Side-Chain Chemistry at an Antibody Interface with a DUF3006 Protein

The site on this DUF3006 domain-containing protein from Nanoarchaeota posed a problem of mixed chemistry. A short, densely charged turn lay beside a largely nonpolar loop, so an antibody Fv had to accommodate both signs of charge and an oily surface within one footprint. All structures and effects on binding described here came from computation, and none from experiment.

Target sequence: MYEGFLHLNEGLIYGVIREIKKDRILVEAGGERKYYDLEAIPMGISEGDYVRLFVRDGKVFFIEKLSREEYEEFRRILEDLIKLK

Starting heavy and light chains: VH: DVQLQESGPSLVKPSQTLSLTCSVTGDSITNDDWSWIRKFPGNRLEYMGYVLDDGRARYNPSLKSRISITRDTSKNQYYLDLNSVTTEDTATYYCANDNGDYWGQGTLVTVSA VL: DIVLTQSPATLSVTPGNSVSLSCRASQSVDNYLHWYQQKSHESPRLLIKFVNERVSGIPSRFSGSGSGTDFTLSINSVETEDFGMYFCQQSRFRISTFGGGTKLEIK

Here is the predicted structure of the unmutated complex.
Amino acid sequence: MYEGFLHLNEGLIYGVIREIKKDRILVEAGGERKYYDLEAIPMGISEGDYVRLFVRDGKVFFIEKLSREEYEEFRRILEDLIKLK
Amino acid sequence: DVQLQESGPSLVKPSQTLSLTCSVTGDSITNDDWSWIRKFPGNRLEYMGYVLDDGRARYNPSLKSRISITRDTSKNQYYLDLNSVTTEDTATYYCANDNGDYWGQGTLVTVSA
Amino acid sequence: DIVLTQSPATLSVTPGNSVSLSCRASQSVDNYLHWYQQKSHESPRLLIKFVNERVSGIPSRFSGSGSGTDFTLSINSVETEDFGMYFCQQSRFRISTFGGGTKLEIK
């Protein structure tokens, strides 16, 4: 599932925050969980939040909280784009 | 119950390495992140650094490359090494779990010629 | 570096009166702000975590408030056992920092 996003937008991930530590976060996307390194905890992010993040080489360049509705909409859009291939 | 205990010398000469041990009982050190904090004369606290649950360490930039924090999971201990000490390193040294629930009693280390 | 500025440096109070201690951050720490008490010859004791979450066993006369850069520890009806040092700490960044402390002493 994580790999599918790389076809459409390199390193763009839609997921759910499962754990926050000051130097990393655990994100669940497509049924898989992965830690991403942080220099600081992003503002306004909590466990259970739906997020969109851009990652390169294990580093988070940005993270954005989404509403559940936004998350489901963008996730469906990405899944539809993958199916067109 | 989780308990922490600092041990090491109480007197260190300038330019030597200060080495302290924190012994943890009541839980495995692999279940948490563990820190060293020191309190200077005059009640200023400084967060020195910590070791993560996976064994990596993070250090306060103010200590530059003088500091090393390591652990030995078989002994359930973690360690502080502070190189090239000066009298300005005189402080009470505490070990603690990183979220602050458990602290050692502290050990005063004096750096004096 | 995140600087936490505590004020006042010393606060003299008669037992039974209420006080507020200030902690101001040089940049936002969101809600990753914690309060410690340290009495003479003791280790620091965590009182309040995440701005306003009282640690189990801490009396209800202790409360915290604030967000972002400005935080307050309030002690309603100070008791003689409350005298000592109070420190704020941020944990939003990898390397935590402490405020300079407020000494609470008997007037």

Residues were numbered sequentially along each chain, without an antibody numbering scheme. Binder residues are marked heavy or light, and all others belong to the target. Initially, the heavy chain mainly faced the turn from Lys21 to Arg24 and nearby Asp37, while the light chain covered Leu38 to Gly44. Each variant was made from, and compared with, the best design so far, termed the incumbent.

The first variant combined light Asp30Ile and light Phe93Tyr, and its predicted interaction with the target was essentially unaffected. In CDR-L1, isoleucine kept the aspartate's contact with Met43 but could not hydrogen-bond to the Gly44 backbone. In CDR-L3, tyrosine rested on Ala40 as phenylalanine had. The Gly44 bond therefore seemed dispensable, and the starting design remained the incumbent.

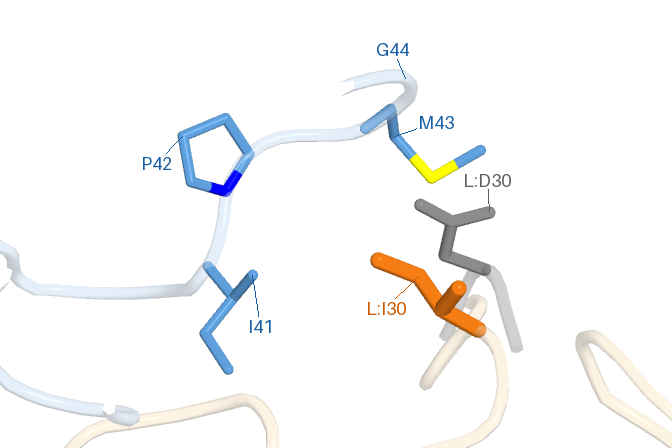
Light Asp30Ile beside target Ile41 to Gly44, with the old side chain gray, the new one orange and target residues blue. These views use one predicted model apiece and draw its polar contacts as dashes; a bond that most other predictions lack is treated as absent in the text.

The heavy Leu52Ile and light Phe93Val substitutions were together about neutral for predicted affinity and were not retained. The CDR-H2 isoleucine lay against Arg24, like the isomeric leucine. The smaller valine left Ala40 and only grazed Lys22, suggesting that an aromatic ring was not essential there.

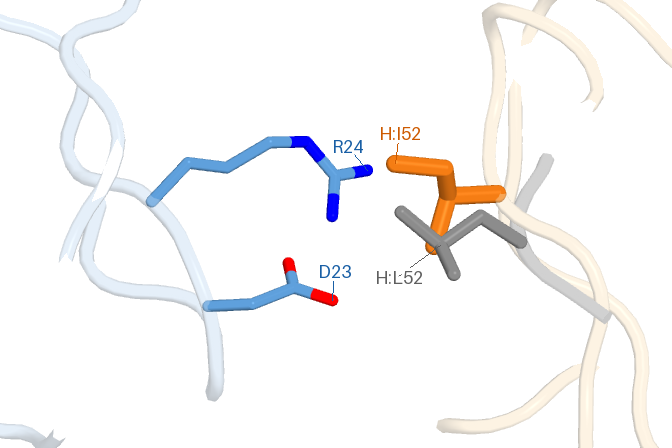
Heavy Leu52Ile with target Asp23 and Arg24.

For light Tyr32Met, the computed verdict was worsened binding, and the variant was discarded. This CDR-L1 position still touched Ile41, although light Arg94 no longer lay against Glu39. A flexible methionine may have presented a less well-defined surface to Ile41 than the rigid ring.

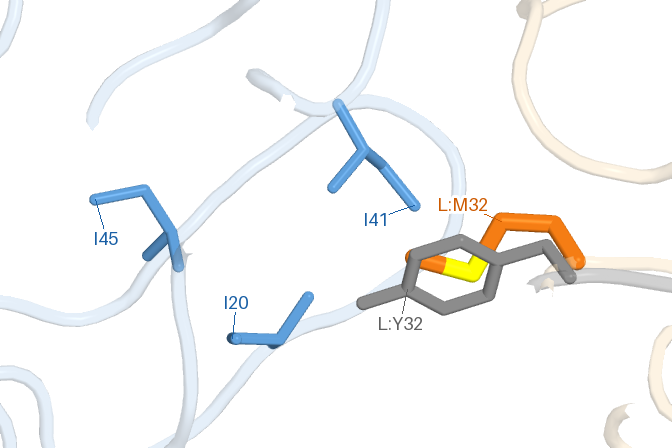
Light Tyr32Met near target Ile20, Ile41 and Ile45.

Heavy Arg58Tyr rendered the binder stickier toward the target in the model, and this variant became the incumbent. The CDR-H2 arginine had scarcely reached Asp23, whereas tyrosine settled against it. The gain came despite lost salt bridges from heavy Asp53 to Lys21 and from light Arg94 to Glu39. A ring in close contact was apparently worth more than a complementary charge held at a distance.

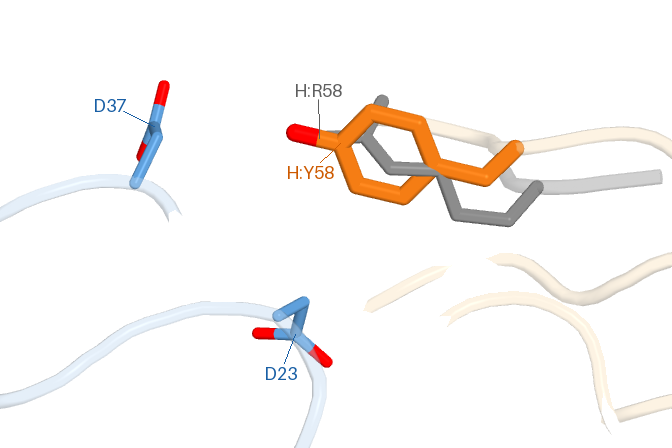
Heavy Arg58Tyr with target Asp23 and Asp37.

According to the prediction, heavy Asp98Trp made the binder far worse at holding the target, and it was rejected. The CDR-H3 aspartate had formed a salt bridge with Lys22, which tryptophan could only lean against. Hydrogen bonds from heavy Tyr47 to Lys22 and heavy Tyr50 to Asp23 also disappeared. New interactions, including a salt bridge from heavy Asp33 to Lys22, did not compensate, implying that the lysine was best served by the original compact carboxylate and its neighbors.

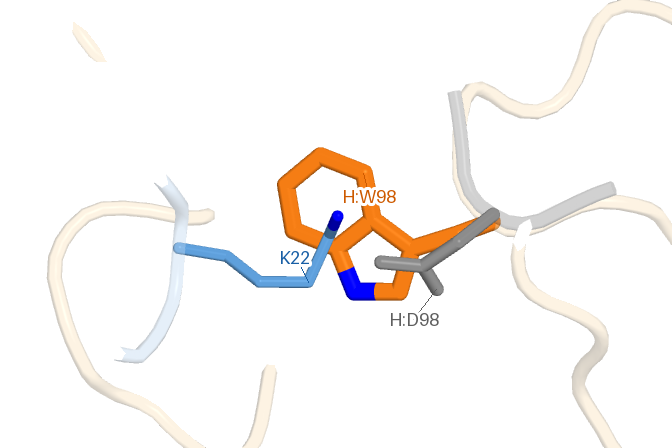
Heavy Asp98Trp with target Lys22.

Put simply, light Asp30Ser with light Arg92Lys was expected to make the binder stick less tightly, so the incumbent stood. Serine lost the Gly44 bond and almost all contact with Met43. In CDR-L3, lysine preserved the charge, the packing on Ile41 and Met43 and the main-chain pairing with Ile41, but lacked arginine's side-chain hydrogen bond to the Ile41 backbone. Either substitution could have been responsible.

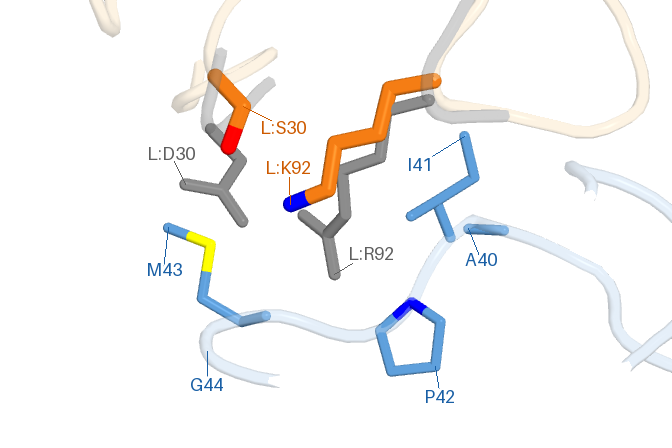
Light Arg92Lys and light Asp30Ser along target Ala40 to Gly44.

With light Ser28Leu and light Arg94Met, the modelled interaction suffered severely, and neither was kept. The CDR-L1 leucine touched Met43 as serine had. The CDR-L3 methionine retained main-chain bonds to Lys22 and Glu39 and lay against Asp23 and Glu39, but lost the hydrogen bond to the Leu38 backbone. Removing a positive hydrogen-bond donor between acidic residues was the likelier cause, though it was not tested alone.

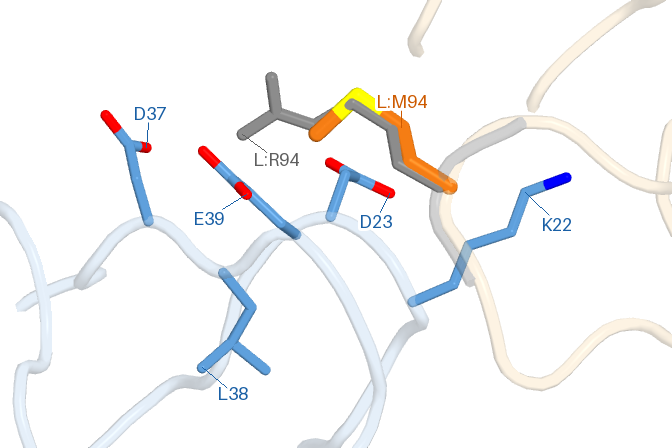
Light Arg94Met among target Lys22, Asp23 and Asp37 to Glu39.

The heavy Asp98Gly and light Ser96Arg substitutions sharply reduced predicted affinity and were dropped. No reliable binding arrangement emerged, so new contacts could not be assigned. The pair removed the salt-bridge partner of Lys22 and put a positive charge where a small CDR-L3 serine had skirted that lysine, plausibly turning attraction into repulsion.

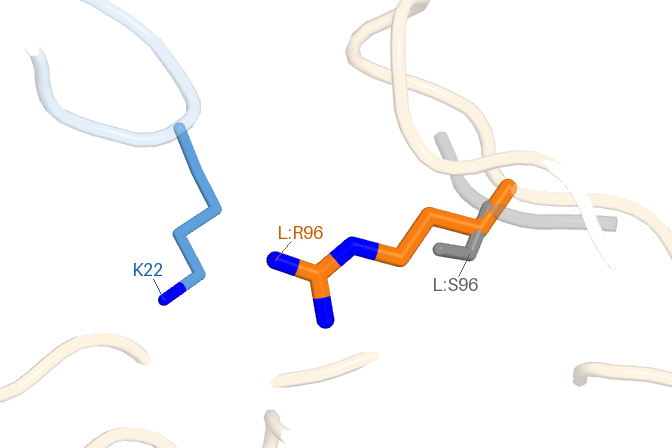
Light Ser96Arg with target Lys22.

The computed verdict on heavy Asp33Ser with light Tyr32Val was much worse binding, leaving the incumbent unchanged. In the incumbent, the CDR-H1 aspartate formed a salt bridge with Lys21 while lying near the like-charged Asp23, but serine made no stable contact. Valine still reached Ile41, although light Arg92 no longer packed there. The lost charge pair and the thinner cover over Ile41 may both have contributed.

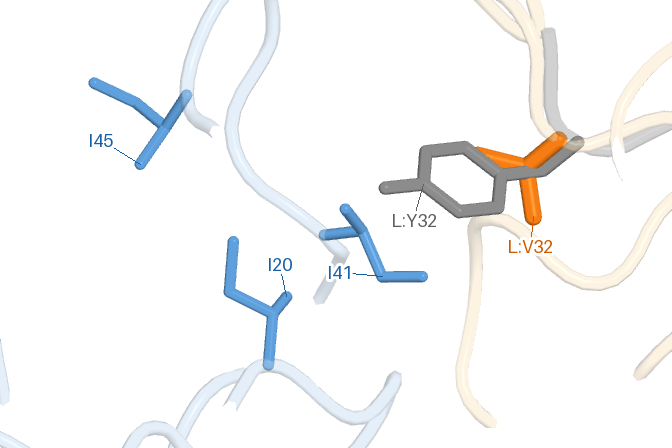
Light Tyr32Val near target Ile20, Ile41 and Ile45.

Heavy Asp98Trp together with light Arg92Phe left the binder far less sticky in the model and was set aside. The complex could not be modelled with confidence. Phenylalanine lacked the donors with which arginine had bonded to the Ile41 backbone, but the tryptophan had already been very damaging alone, so the effect of phenylalanine remained unknown.

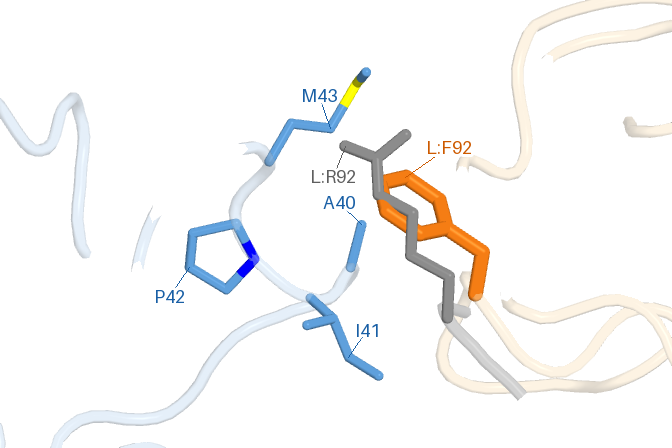
Light Arg92Phe along target Ala40 to Met43.

The prediction found a variant with heavy Leu52Gln and light Phe93Glu much worse at holding the target, and it was not pursued. Again, no dependable structure was obtained. Polar groups had replaced the leucine, which in the incumbent lay against Asp23, and the phenylalanine on Ala40. The glutamate may have been repelled by nearby Glu39, but the two effects could not be separated.

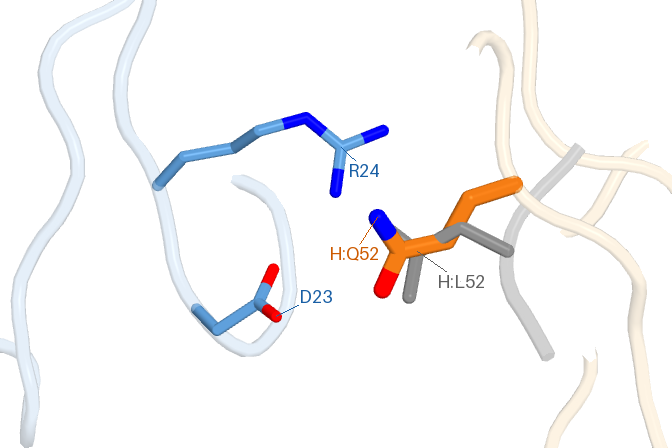
Heavy Leu52Gln with target Asp23 and Arg24.

In simple terms, heavy Tyr58Phe with light Val51Ile was expected to stick about as tightly as the incumbent, which stayed. Phenylalanine lay against Asp23 just as tyrosine had, and light position 51, in CDR-L2, made no consistent contact with either side chain. The salt bridge from light Arg94 to Glu39 returned. The result suggested that the ring at heavy position 58 mattered more than its hydroxyl.

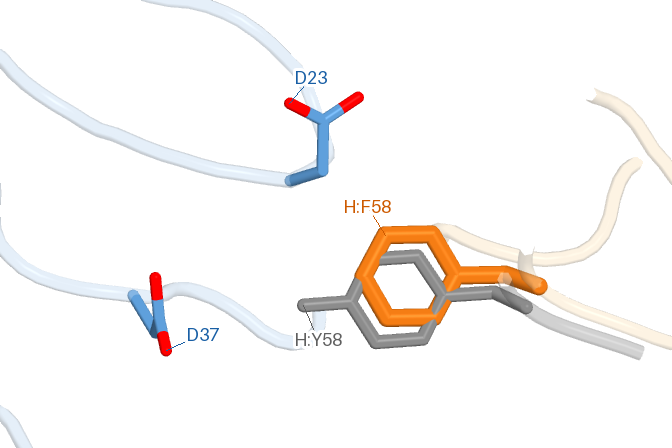
Heavy Tyr58Phe with target Asp23 and Asp37.

The predicted interaction of the light Tyr32Ile variant with the target was essentially unchanged, and tyrosine was retained. Isoleucine maintained contact with Ile41, and light Arg94 again paired with Glu39. Since methionine and valine had also touched Ile41, contact alone did not explain the differences. Sufficient bulk combined with limited flexibility was one possible requirement.

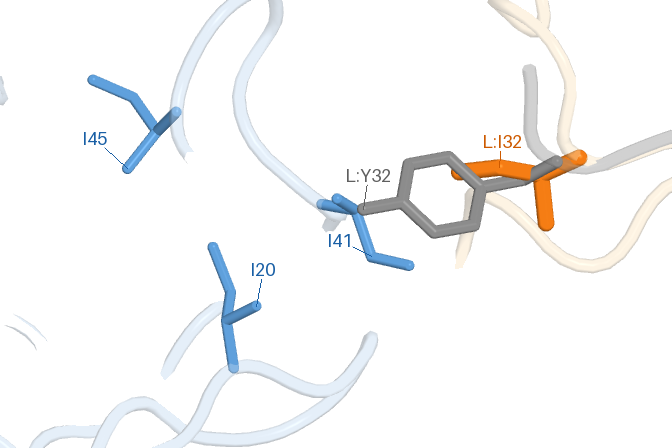
Light Tyr32Ile near target Ile20, Ile41 and Ile45.

The light Ser91Tyr substitution was roughly neutral for computed affinity and was not carried forward. The CDR-L3 serine had only brushed Lys22 and Ile41, whereas tyrosine lay against Lys22. There was evidently room for a ring, but added packing on this lysine brought no clear benefit.

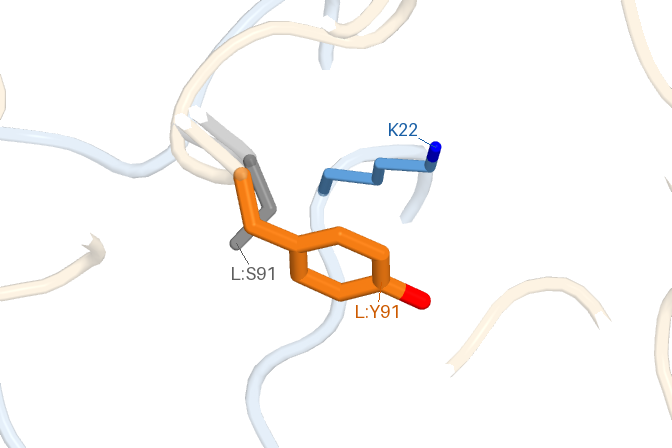
Light Ser91Tyr with target Lys22.

For light Phe93Gln, the modelled verdict was weaker binding, and the incumbent held. Packing on Ala40 gave way to glancing contacts with Lys22, Glu39 and Ala40. Because valine had also lost that packing in a neutral variant, the polarity of the amide seemed the better explanation, consistent with the tolerance of tyrosine's largely nonpolar ring and the poor result of the glutamate-containing variant.

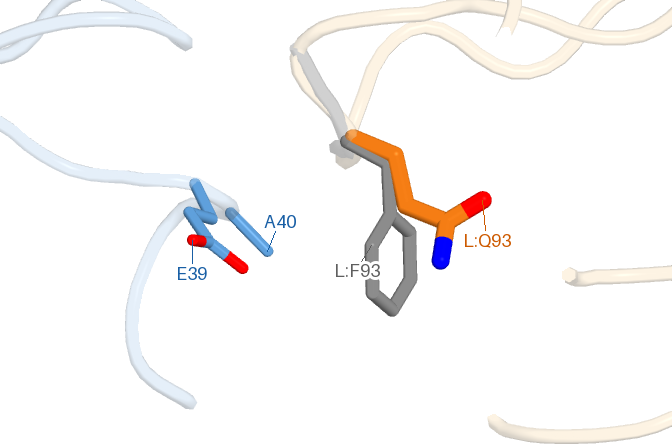
Light Phe93Gln with target Glu39 and Ala40.

Heavy Leu52Asn with light Asp30Leu made the binder stickier in the prediction, and this variant replaced the incumbent. Asparagine exchanged simple packing on Asp23 for a hydrogen bond. Leucine gave up the Gly44 bond but covered Ile41 as well as Met43, which isoleucine had not done. Salt bridges from heavy Asp53 to Lys21 and light Arg94 to Glu39 returned, while light Ser28 and light Arg92 left Met43. Both new side chains suited their surroundings, but neither could be credited alone.

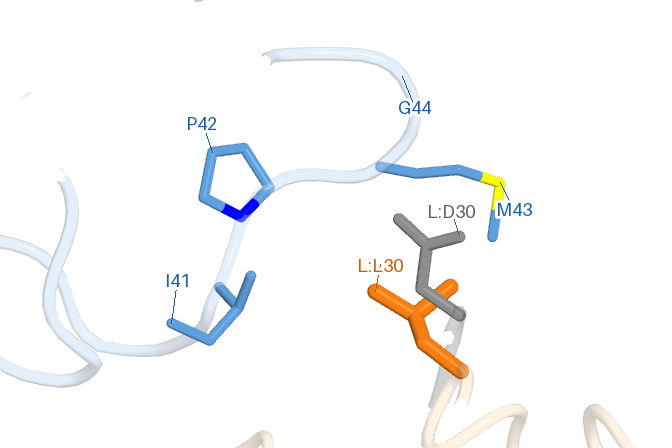
Light Asp30Leu beside target Ile41 to Gly44.

This last variant was the best overall, carrying heavy Leu52Asn, heavy Arg58Tyr and light Asp30Leu. Its predicted binding was far better than that of the starting design, although confidence in the modelled interface was only moderate.

Final heavy and light chains: VH: DVQLQESGPSLVKPSQTLSLTCSVTGDSITNDDWSWIRKFPGNRLEYMGYVNDDGRAYYNPSLKSRISITRDTSKNQYYLDLNSVTTEDTATYYCANDNGDYWGQGTLVTVSA VL: DIVLTQSPATLSVTPGNSVSLSCRASQSVLNYLHWYQQKSHESPRLLIKFVNERVSGIPSRFSGSGSGTDFTLSINSVETEDFGMYFCQQSRFRISTFGGGTKLEIK

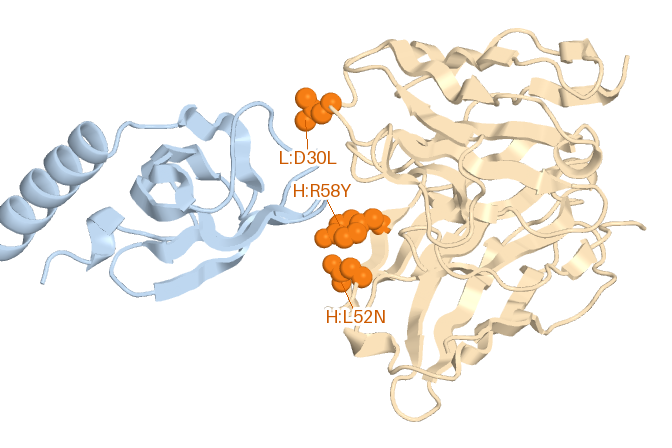
The final complex, with the target pale blue, the binder pale orange and side chains that differ from the start as orange spheres.

At the charged turn, the predictions favored carboxylates facing the basic residues: heavy Asp98 for Lys22, supported by heavy Tyr47, and heavy Asp53 for Lys21 and Arg24. Asp23 was well served by neutral partners, namely an aromatic ring at heavy position 58 and hydrogen bonds from heavy Tyr50 and heavy Asn52. Heavy Arg56 paired with Asp37.

Along the adjoining loop, the favored design kept light Arg92 and light Arg94 to bond with the target backbone, the latter also pairing with Glu39. It covered the nonpolar surface with leucine at light position 30, tyrosine at 32, where isoleucine served about equally, and a hydrophobic side chain at 93. The predictions argued against removing heavy Asp98, placing methionine at light 32 or putting glutamine at light 93. Less certainly, because the evidence came from paired substitutions, they also discouraged adding positive charge beside Lys22, adding negative charge beside Glu39, removing heavy Asp33 or replacing either light-chain arginine at 92 and 94.